# Side chains at the interface between a minibinder and a BrnT family toxin

Target, a bacterial BrnT family toxin: MLDFEWDEQKAALNLAKHGVSLTDASAVFKDPFAFDTEDRSMDYGEIRRRIIGLGNGRFLTVIYTERGETIRLISARKATPAERREYEDARW

Starting binder, 74 residues: SEEEEMRFIRSVFAAAVEELAEEYRRAGGPEEDARDLVRQFKEIVRTTSDIAAVAYRSRKLLRDFKAKLAAVLQ

Computed backbone of the complex, before any changes:
């Protein structure tokens, strides 16, 4: 079973700001065509990833990190038009 | 149904794994590595009943193996 975790205060801020619950955002991980890239633009002390995918009928962009076998969700929002194009243009 | 979704997802990744293994062989990569990729995918399918886990682990497997292919192509 894939386990998800997050900071509850950050999840509440994410919902207030973006209208996206992190619970609902986890659905993108079921998308076999998700576009998942490494984000090395900043030194967070851990590797962050960006996954663009379809979750509950919406295209979402989710920032997460891997913590052993657990996925830590950091933020989620609607995918931008450019990010939807990345998803559509991606090849396996 | 959930069963149909899992079957579809497994078929998508099975095709991707086979294509990547073929690319690796064509690039001159060791046959053992290509067989290992296929074996690891079959293990994911055999041991994992959660759709998100199958999709995530299969994407990770392919991502990690593509780095191996990139090294061979250099």
């Amino acid at each position: 079973m894939l386990d998800f975790e997050w900071d509850e205060q950050k999840a509440a801020l994410n919902l207030a700001k973006h209208g996206v619950s992190l619970t609902d955002a986890s659905a993108v991980f079921k998308d076999p065509f998700a576009f998942d890239t490494e984000d090395r633009s900043m030194d967070y002390g851990e590797i962050r990833r960006r996954i663009i995918g379809l979750g509950n009928g919406r295209f979402l962009t989710v920032i997460y990190t891997e913590r052993g076998e657990t996925i830590r969700l950091i933020s989620a929002r609607k995918a931008t038009p450019a990010e939807r194009r990345e998803y559509e243009d991606a090849r396996w | 149904s959930e069963e149909e979704e899992m079957r579809f997802i497994r078929s998508v990744f099975a095709a991707a794994v086979e294509e990547l293994a073929e690319e690796y062989r064509r690039a001159g990569g060791p046959e053992e590595d290509a067989r290992d990729l296929v074996r690891q995918f079959k293990e994911i399918v055999r041991t994992t009943s959660d759709i998100a886990a199958v999709a995530y682990r299969s994407r990770k497997l392919l991502r990690d193996f593509k780095a191996k292919l990139a090294a061979v192509l250099q």

The binder meets the toxin with helix 1, helix 3 and the loop leading into helix 3. Helix 1 lies against the target's Pro32, Phe33 and Trp92, and the loop against its Met1 and Leu2. Helix 3 runs from the target's Leu2, Phe29 and Lys30 toward its charged Arg49 and Glu66.

All the structures and binding effects described here are computed, and none has been measured. Each step mutates the working design, meaning the best binder so far, and is compared with it.

## Helix 3 and the loop before it

The first step is Ile51Ala/Arg63Phe, which is predicted to weaken binding. Alanine still touches the target's Lys30, as isoleucine did. Binder Arg63 lay against the target's Arg49 despite their shared positive charge, whereas phenylalanine finds no lasting partner. In helix 1, Glu5 gains a salt bridge to target Lys30, and Ile9 leaves target Pro32. Either mutation could be responsible, and neither is kept.

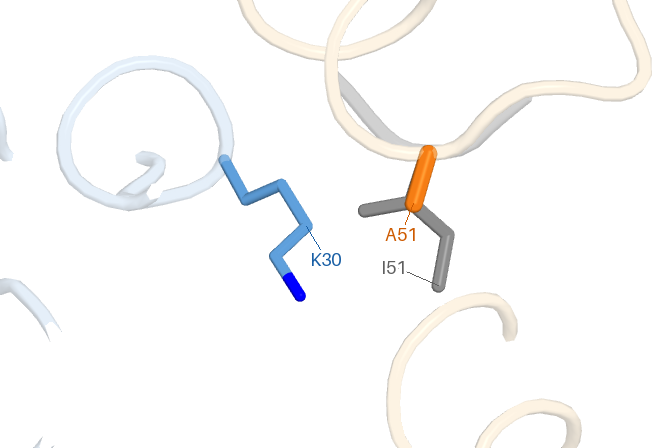
Ile51Ala beside target Lys30, with the old side chain in gray, the new one in orange and the target in blue. These views use one predicted model apiece and draw its polar contacts as dashes; some don't hold up in repeat predictions, and the text doesn't count them.

With Ala55Tyr, predicted affinity falls sharply. The alanine's methyl group sits against the target's Lys30, but with tyrosine there the binder has no reliable placement on the toxin. The helix probably lies too close to the target here to admit an aromatic ring. Alanine stays.

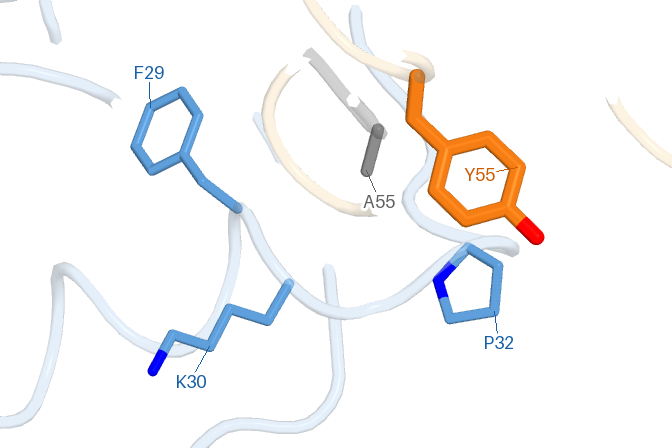
Ala55Tyr with target Phe29, Lys30 and Pro32.

Lys60Arg/Arg63Lys is predicted to strengthen binding. Binder Lys60 only grazed the target's Glu66, while the longer arginine forms a salt bridge with it, although it also comes near the positive target Arg49. At position 63, lysine remains near that same charge but no longer rests against the residue, and it hydrogen-bonds to the backbone of target Asp36. The new polar contacts plausibly outweigh the repulsion, though the credit cannot be divided. Both mutations enter the working design.

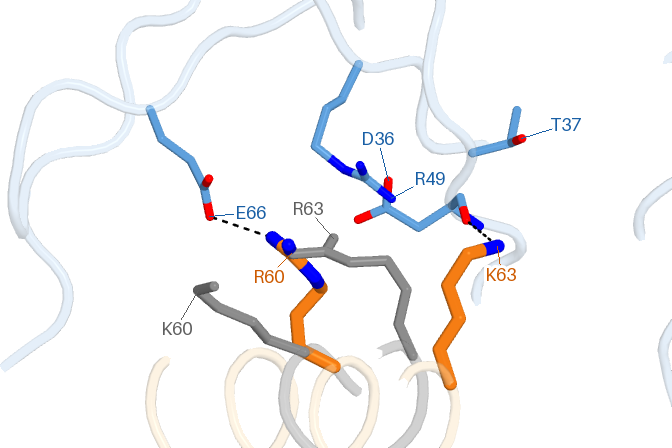
Lys60Arg/Arg63Lys among target Asp36, Arg49 and Glu66.

Asp50Tyr sends computed binding far down. In the binder's loop, aspartate lies against the target's Met1 and hydrogen-bonds to the backbone of its Leu2. Tyrosine touches that leucine but gives up both original contacts, and a new salt bridge from binder Glu5 to target Lys30 does not make up the difference. A short hydrogen-bond acceptor seems to suit this stretch of target backbone, and aspartate is retained.

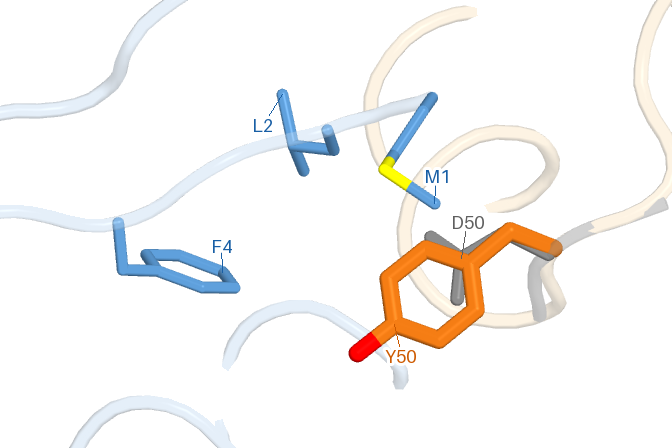
Asp50Tyr with target Met1, Leu2 and Phe4.

The next step, Ala52His/Lys63Arg, is predicted to impair binding severely. Alanine nestles against the target's Leu2 and Phe29, while the larger histidine touches its Leu2 and Lys30, suggesting a shifted fit. Arginine at 63 trades the hydrogen bond to target Asp36 for a salt bridge with target Glu66, and binder Arg60 loses its own bridge to that glutamate. The two effects cannot be separated here, and the pair is dropped.

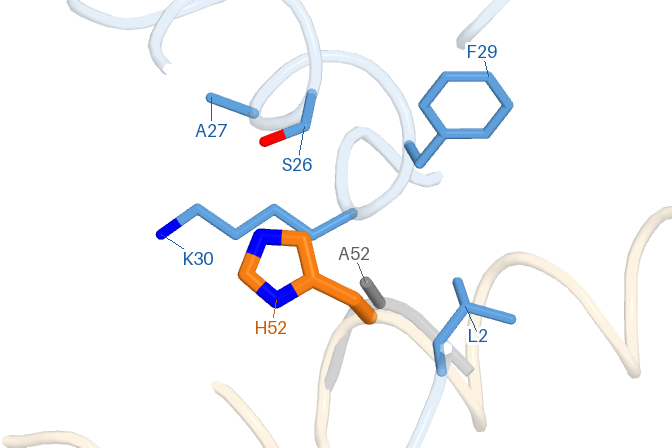
Ala52His near target Leu2, Phe29 and Lys30.

For Asp50Gln/Arg59Ile, predicted affinity drops steeply, and no dependable arrangement of the complex emerges. Both original residues bond to the target's backbone: binder Asp50 at target Leu2, and binder Arg59 at target Phe29 and Asp31. Glutamine is longer than aspartate and uncharged, and an isoleucine side chain cannot hydrogen-bond at all, so both attachments may be disturbed. The working design is unchanged.

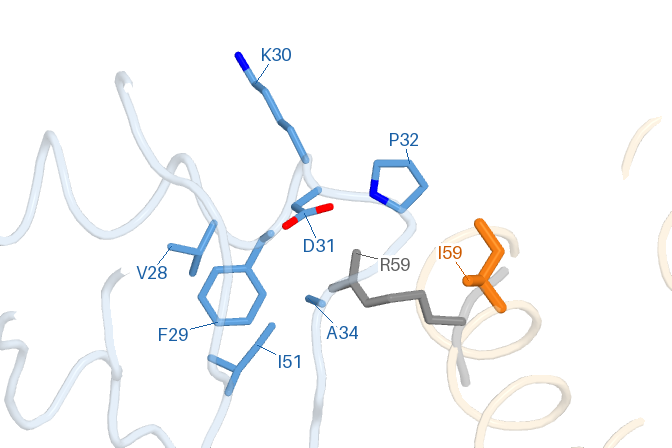
Arg59Ile with target Phe29, Asp31 and Ala34.

## Where the two helices meet target residues 29 to 33

Val12Trp/Ile51Trp is predicted to weaken binding greatly. Binder Val12 rests on the target's Phe33, and binder Ile51 on its Lys30. With tryptophan at both positions, the binder's location becomes uncertain. Crowding at either site is a reasonable guess, and neither mutation is carried forward.

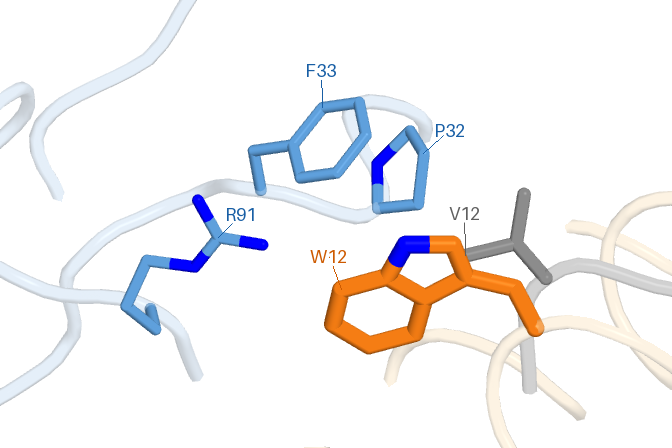
Val12Trp beside target Pro32, Phe33 and Arg91.

Computed binding also goes far down with Ala55Arg/Lys63Phe, again leaving no trustworthy complex to inspect. Arginine puts a long, positive side chain where alanine touched the target's positive Lys30. Phenylalanine's ring cannot replace the lysine's hydrogen bond to the backbone of target Asp36. Either could account for the result, and both are discarded.

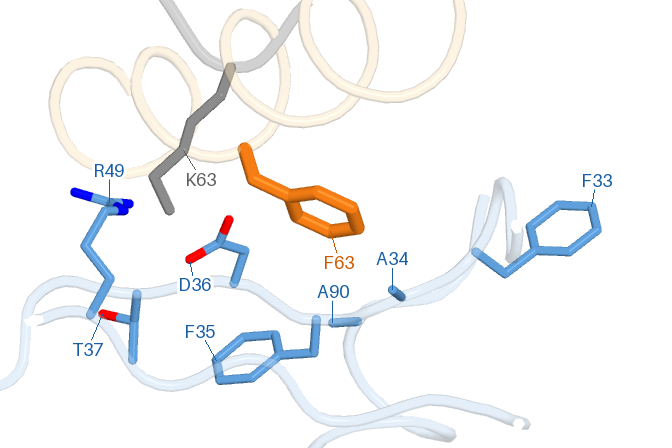
Lys63Phe with target Asp36, Thr37 and Arg49.

Phe13Tyr/Ala55Val brings a large fall in predicted affinity. Tyrosine keeps phenylalanine's contact with target Pro32, adds a hydrogen bond to its backbone and touches target Trp92. Valine reaches the target's Phe29 and Pro32 as well as its Lys30. Further along helix 3, however, Arg59 loses its hydrogen bonds to target Phe29 and Asp31, and binder Lys63 its bond to target Asp36. Added bulk may be displacing the helix, so that local gains cost bonds elsewhere. The pair is not kept.

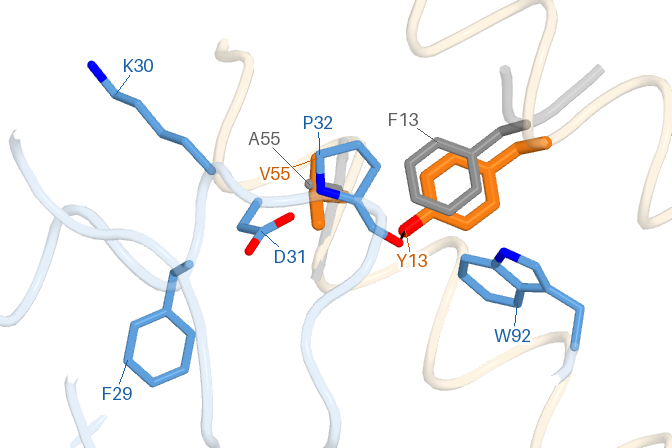
Phe13Tyr/Ala55Val with target Phe29, Lys30, Pro32 and Trp92.

## Near the target's N-terminus

With Thr48Asn, predicted affinity rises. Threonine in this binder loop has no persistent contact with the toxin, and asparagine only brushes the target's Met1. A salt bridge appears elsewhere, between binder Arg57 and target Glu69. The loop may set helix 3 a little differently, but the local contacts do not explain the gain. Asn48 joins the working design.

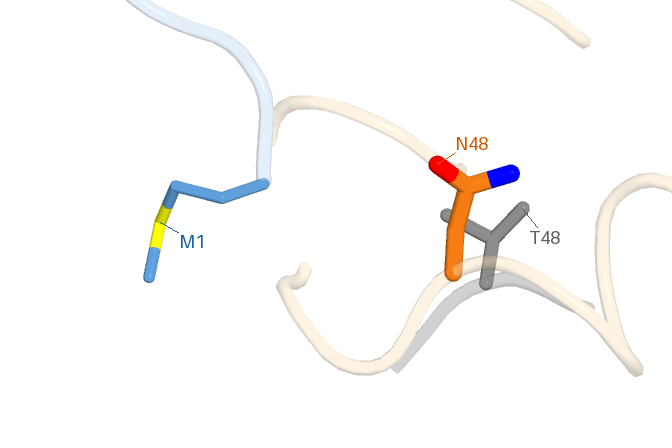
Thr48Asn beside target Met1.

Ala52His/Lys63Arg, repeated on this background, is again predicted to impair binding severely. Alanine here touches the target's Phe29, and histidine keeps that contact while adding the target's Leu2 and Lys30. Losing Phe29 therefore cannot explain both results for this pair. Arginine at 63 loses the bond to target Asp36 and stays near target Arg49, this time without a salt bridge. The pair is set aside.

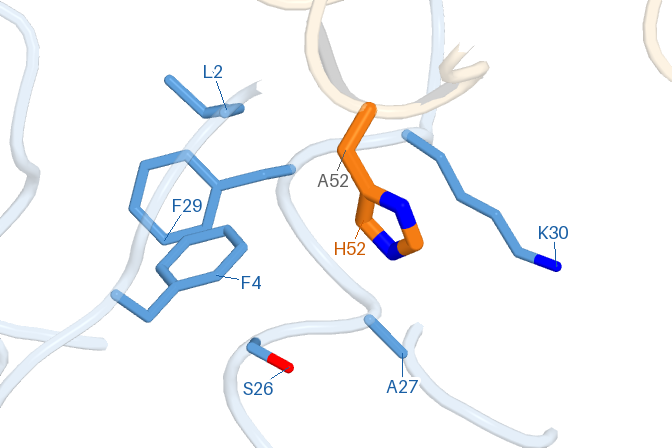
Ala52His among target Leu2, Phe4, Phe29 and Lys30.

## Around the target's Trp92 and Glu66

Ala16Arg/Lys63Arg is predicted to improve binding. Arginine at 16 keeps alanine's contact with target Trp92 and is long enough to hydrogen-bond to the backbone of target Pro32. Arginine at 63 gives up the bond to target Asp36, lies along target Arg49 and forms a salt bridge with target Glu66.

Other binder contacts change too. Phe8 meets the target's Phe33, Glu19 takes over from Val12 and Phe13 on the target's Trp92, and Arg59 loses its bond to the target's Phe29. Both mutations enter the working design. Since Lys63Arg is tolerated here, Ala52His is the likelier cause of the losses seen when those two were paired, though it is never tested alone.

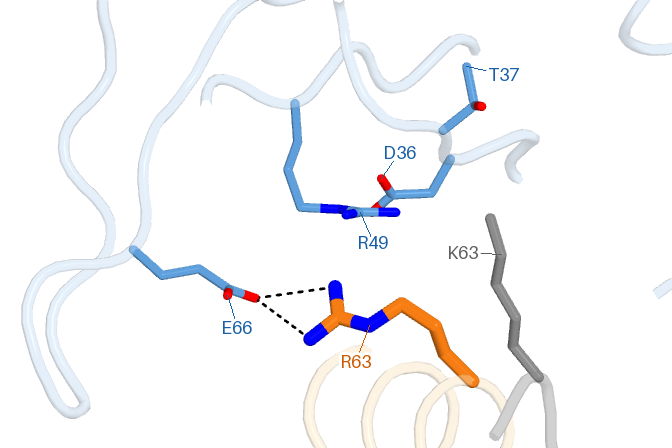
Lys63Arg with target Asp36, Arg49 and Glu66.

After Asn48Asp/Leu62Asp, computed binding goes down sharply. Position 48 skims the target's Met1 with either side chain. The visible change is at 62, where leucine lay against target Trp92 and aspartate holds no contact. A small charged group is a poor substitute for leucine against an indole ring, although the new charge at 48 may also contribute. Neither aspartate is adopted.

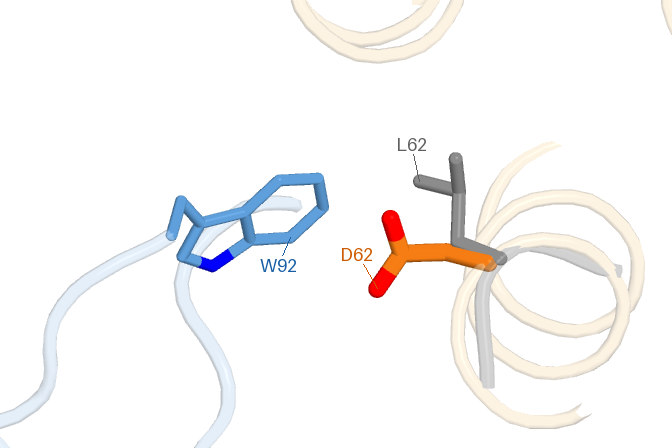
Leu62Asp beside target Trp92.

## Along the target's exposed backbone

Asp50Leu/Lys66Val is predicted to weaken binding greatly, and the binder can no longer be placed with confidence. Leucine's side chain cannot make aspartate's hydrogen bond to target Leu2. Binder Lys66 lay against target Trp92 and bonded to its backbone, and valine has neither the reach nor the amino group for that. Helix 3 may be loosened at both ends, and the working design stands.

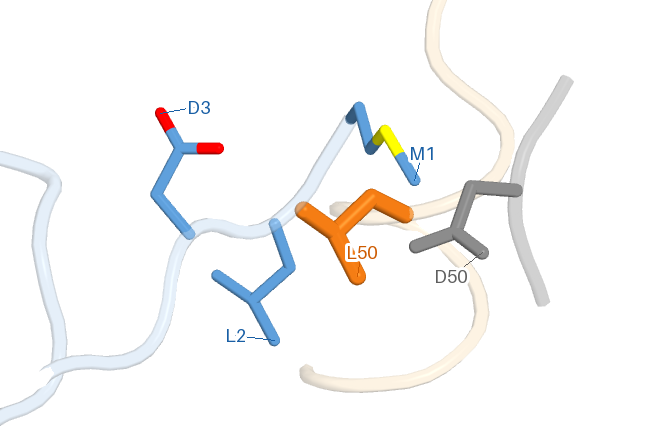
Asp50Leu laid onto the earlier design's pose, with target Met1, Leu2 and Asp3.

With Arg16Glu/Asp50Tyr, predicted affinity falls a long way. Glutamate cannot donate arginine's hydrogen bond to target Pro32, and it also leaves target Trp92, as do binder Glu19 and Leu62. Tyrosine loses the bond to target Leu2 and only grazes target Met1. Asp50Tyr was already very costly alone, so the share due to Arg16Glu is unknown. Both are rejected.

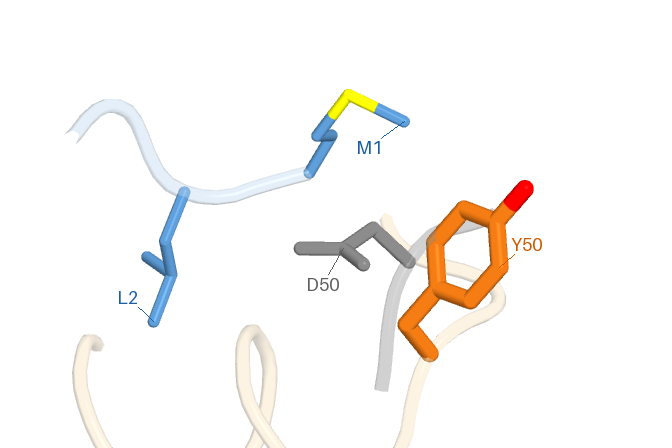
Asp50Tyr next to target Met1 and Leu2.

Arg59Tyr is predicted to impair binding heavily. Arginine bonds to the backbone of target Asp31 and rests against target Asp36. Tyrosine keeps the latter contact and hydrogen-bonds to the target's Asp36 and Arg49, and new contacts appear elsewhere, including a bond from binder Tyr56 to target Tyr64. These apparently cannot replace the backbone bond or the positive charge near the target's aspartates. Arginine remains.

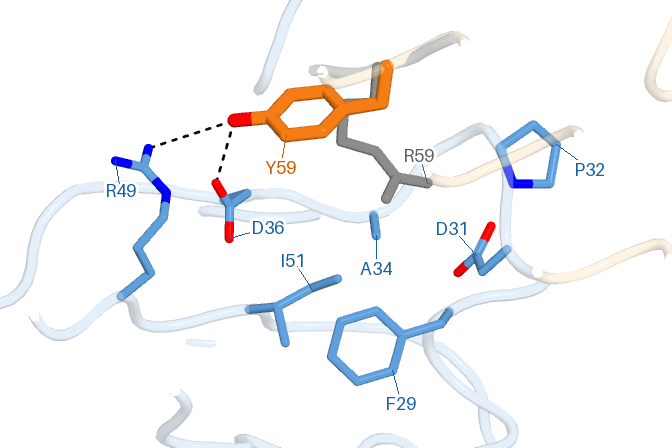
Arg59Tyr with target Asp31, Asp36 and Arg49.

## The whole interface

The best design carries Ala16Arg/Thr48Asn/Lys60Arg, with position 63 back at its original arginine. Its predicted binding is far stronger than that of the starting binder, and its interface is modelled with confidence.

Final binder: SEEEEMRFIRSVFAARVEELAEEYRRAGGPEEDARDLVRQFKEIVRTNSDIAAVAYRSRRLLRDFKAKLAAVLQ

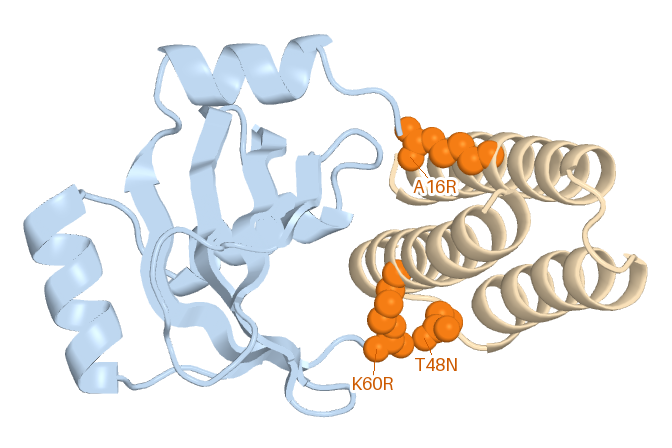
The final complex, with the target in pale blue, the binder in pale orange and side chains that differ from the start as orange spheres.

The predictions favor a binder that hydrogen-bonds to this toxin's backbone. That means a short acceptor, Asp50, at target Leu2, and long donors elsewhere: Arg59 at target Asp31, Arg16 at target Pro32 and Lys66 at target Trp92. The evidence is firmest for positions 50 and 59, where single mutations are very costly.

They also favor a close nonpolar fit, with alanine at 52 and 55 against the target's Phe29 and Lys30, leucine at 62 against its Trp92, and the hydrophobic face of helix 1 over its Pro32 and Phe33. Binder Tyr56 sits centrally among the target's Leu2, Phe29, Tyr64 and Ile71, though no step tests it. Arginines suit the nearby acidic patch, where binder Arg57 and Arg60 end up paired with target Glu69 and binder Arg63 with target Glu66. Asparagine is preferred to threonine at 48, perhaps indirectly.

The predictions argue against bulk at 55 and, on evidence from paired mutations only, against histidine at 52, tryptophans at 12 and 51, and aspartate at 62. They also disfavor trading the backbone hydrogen bonds at 50 and 59 for new contacts elsewhere.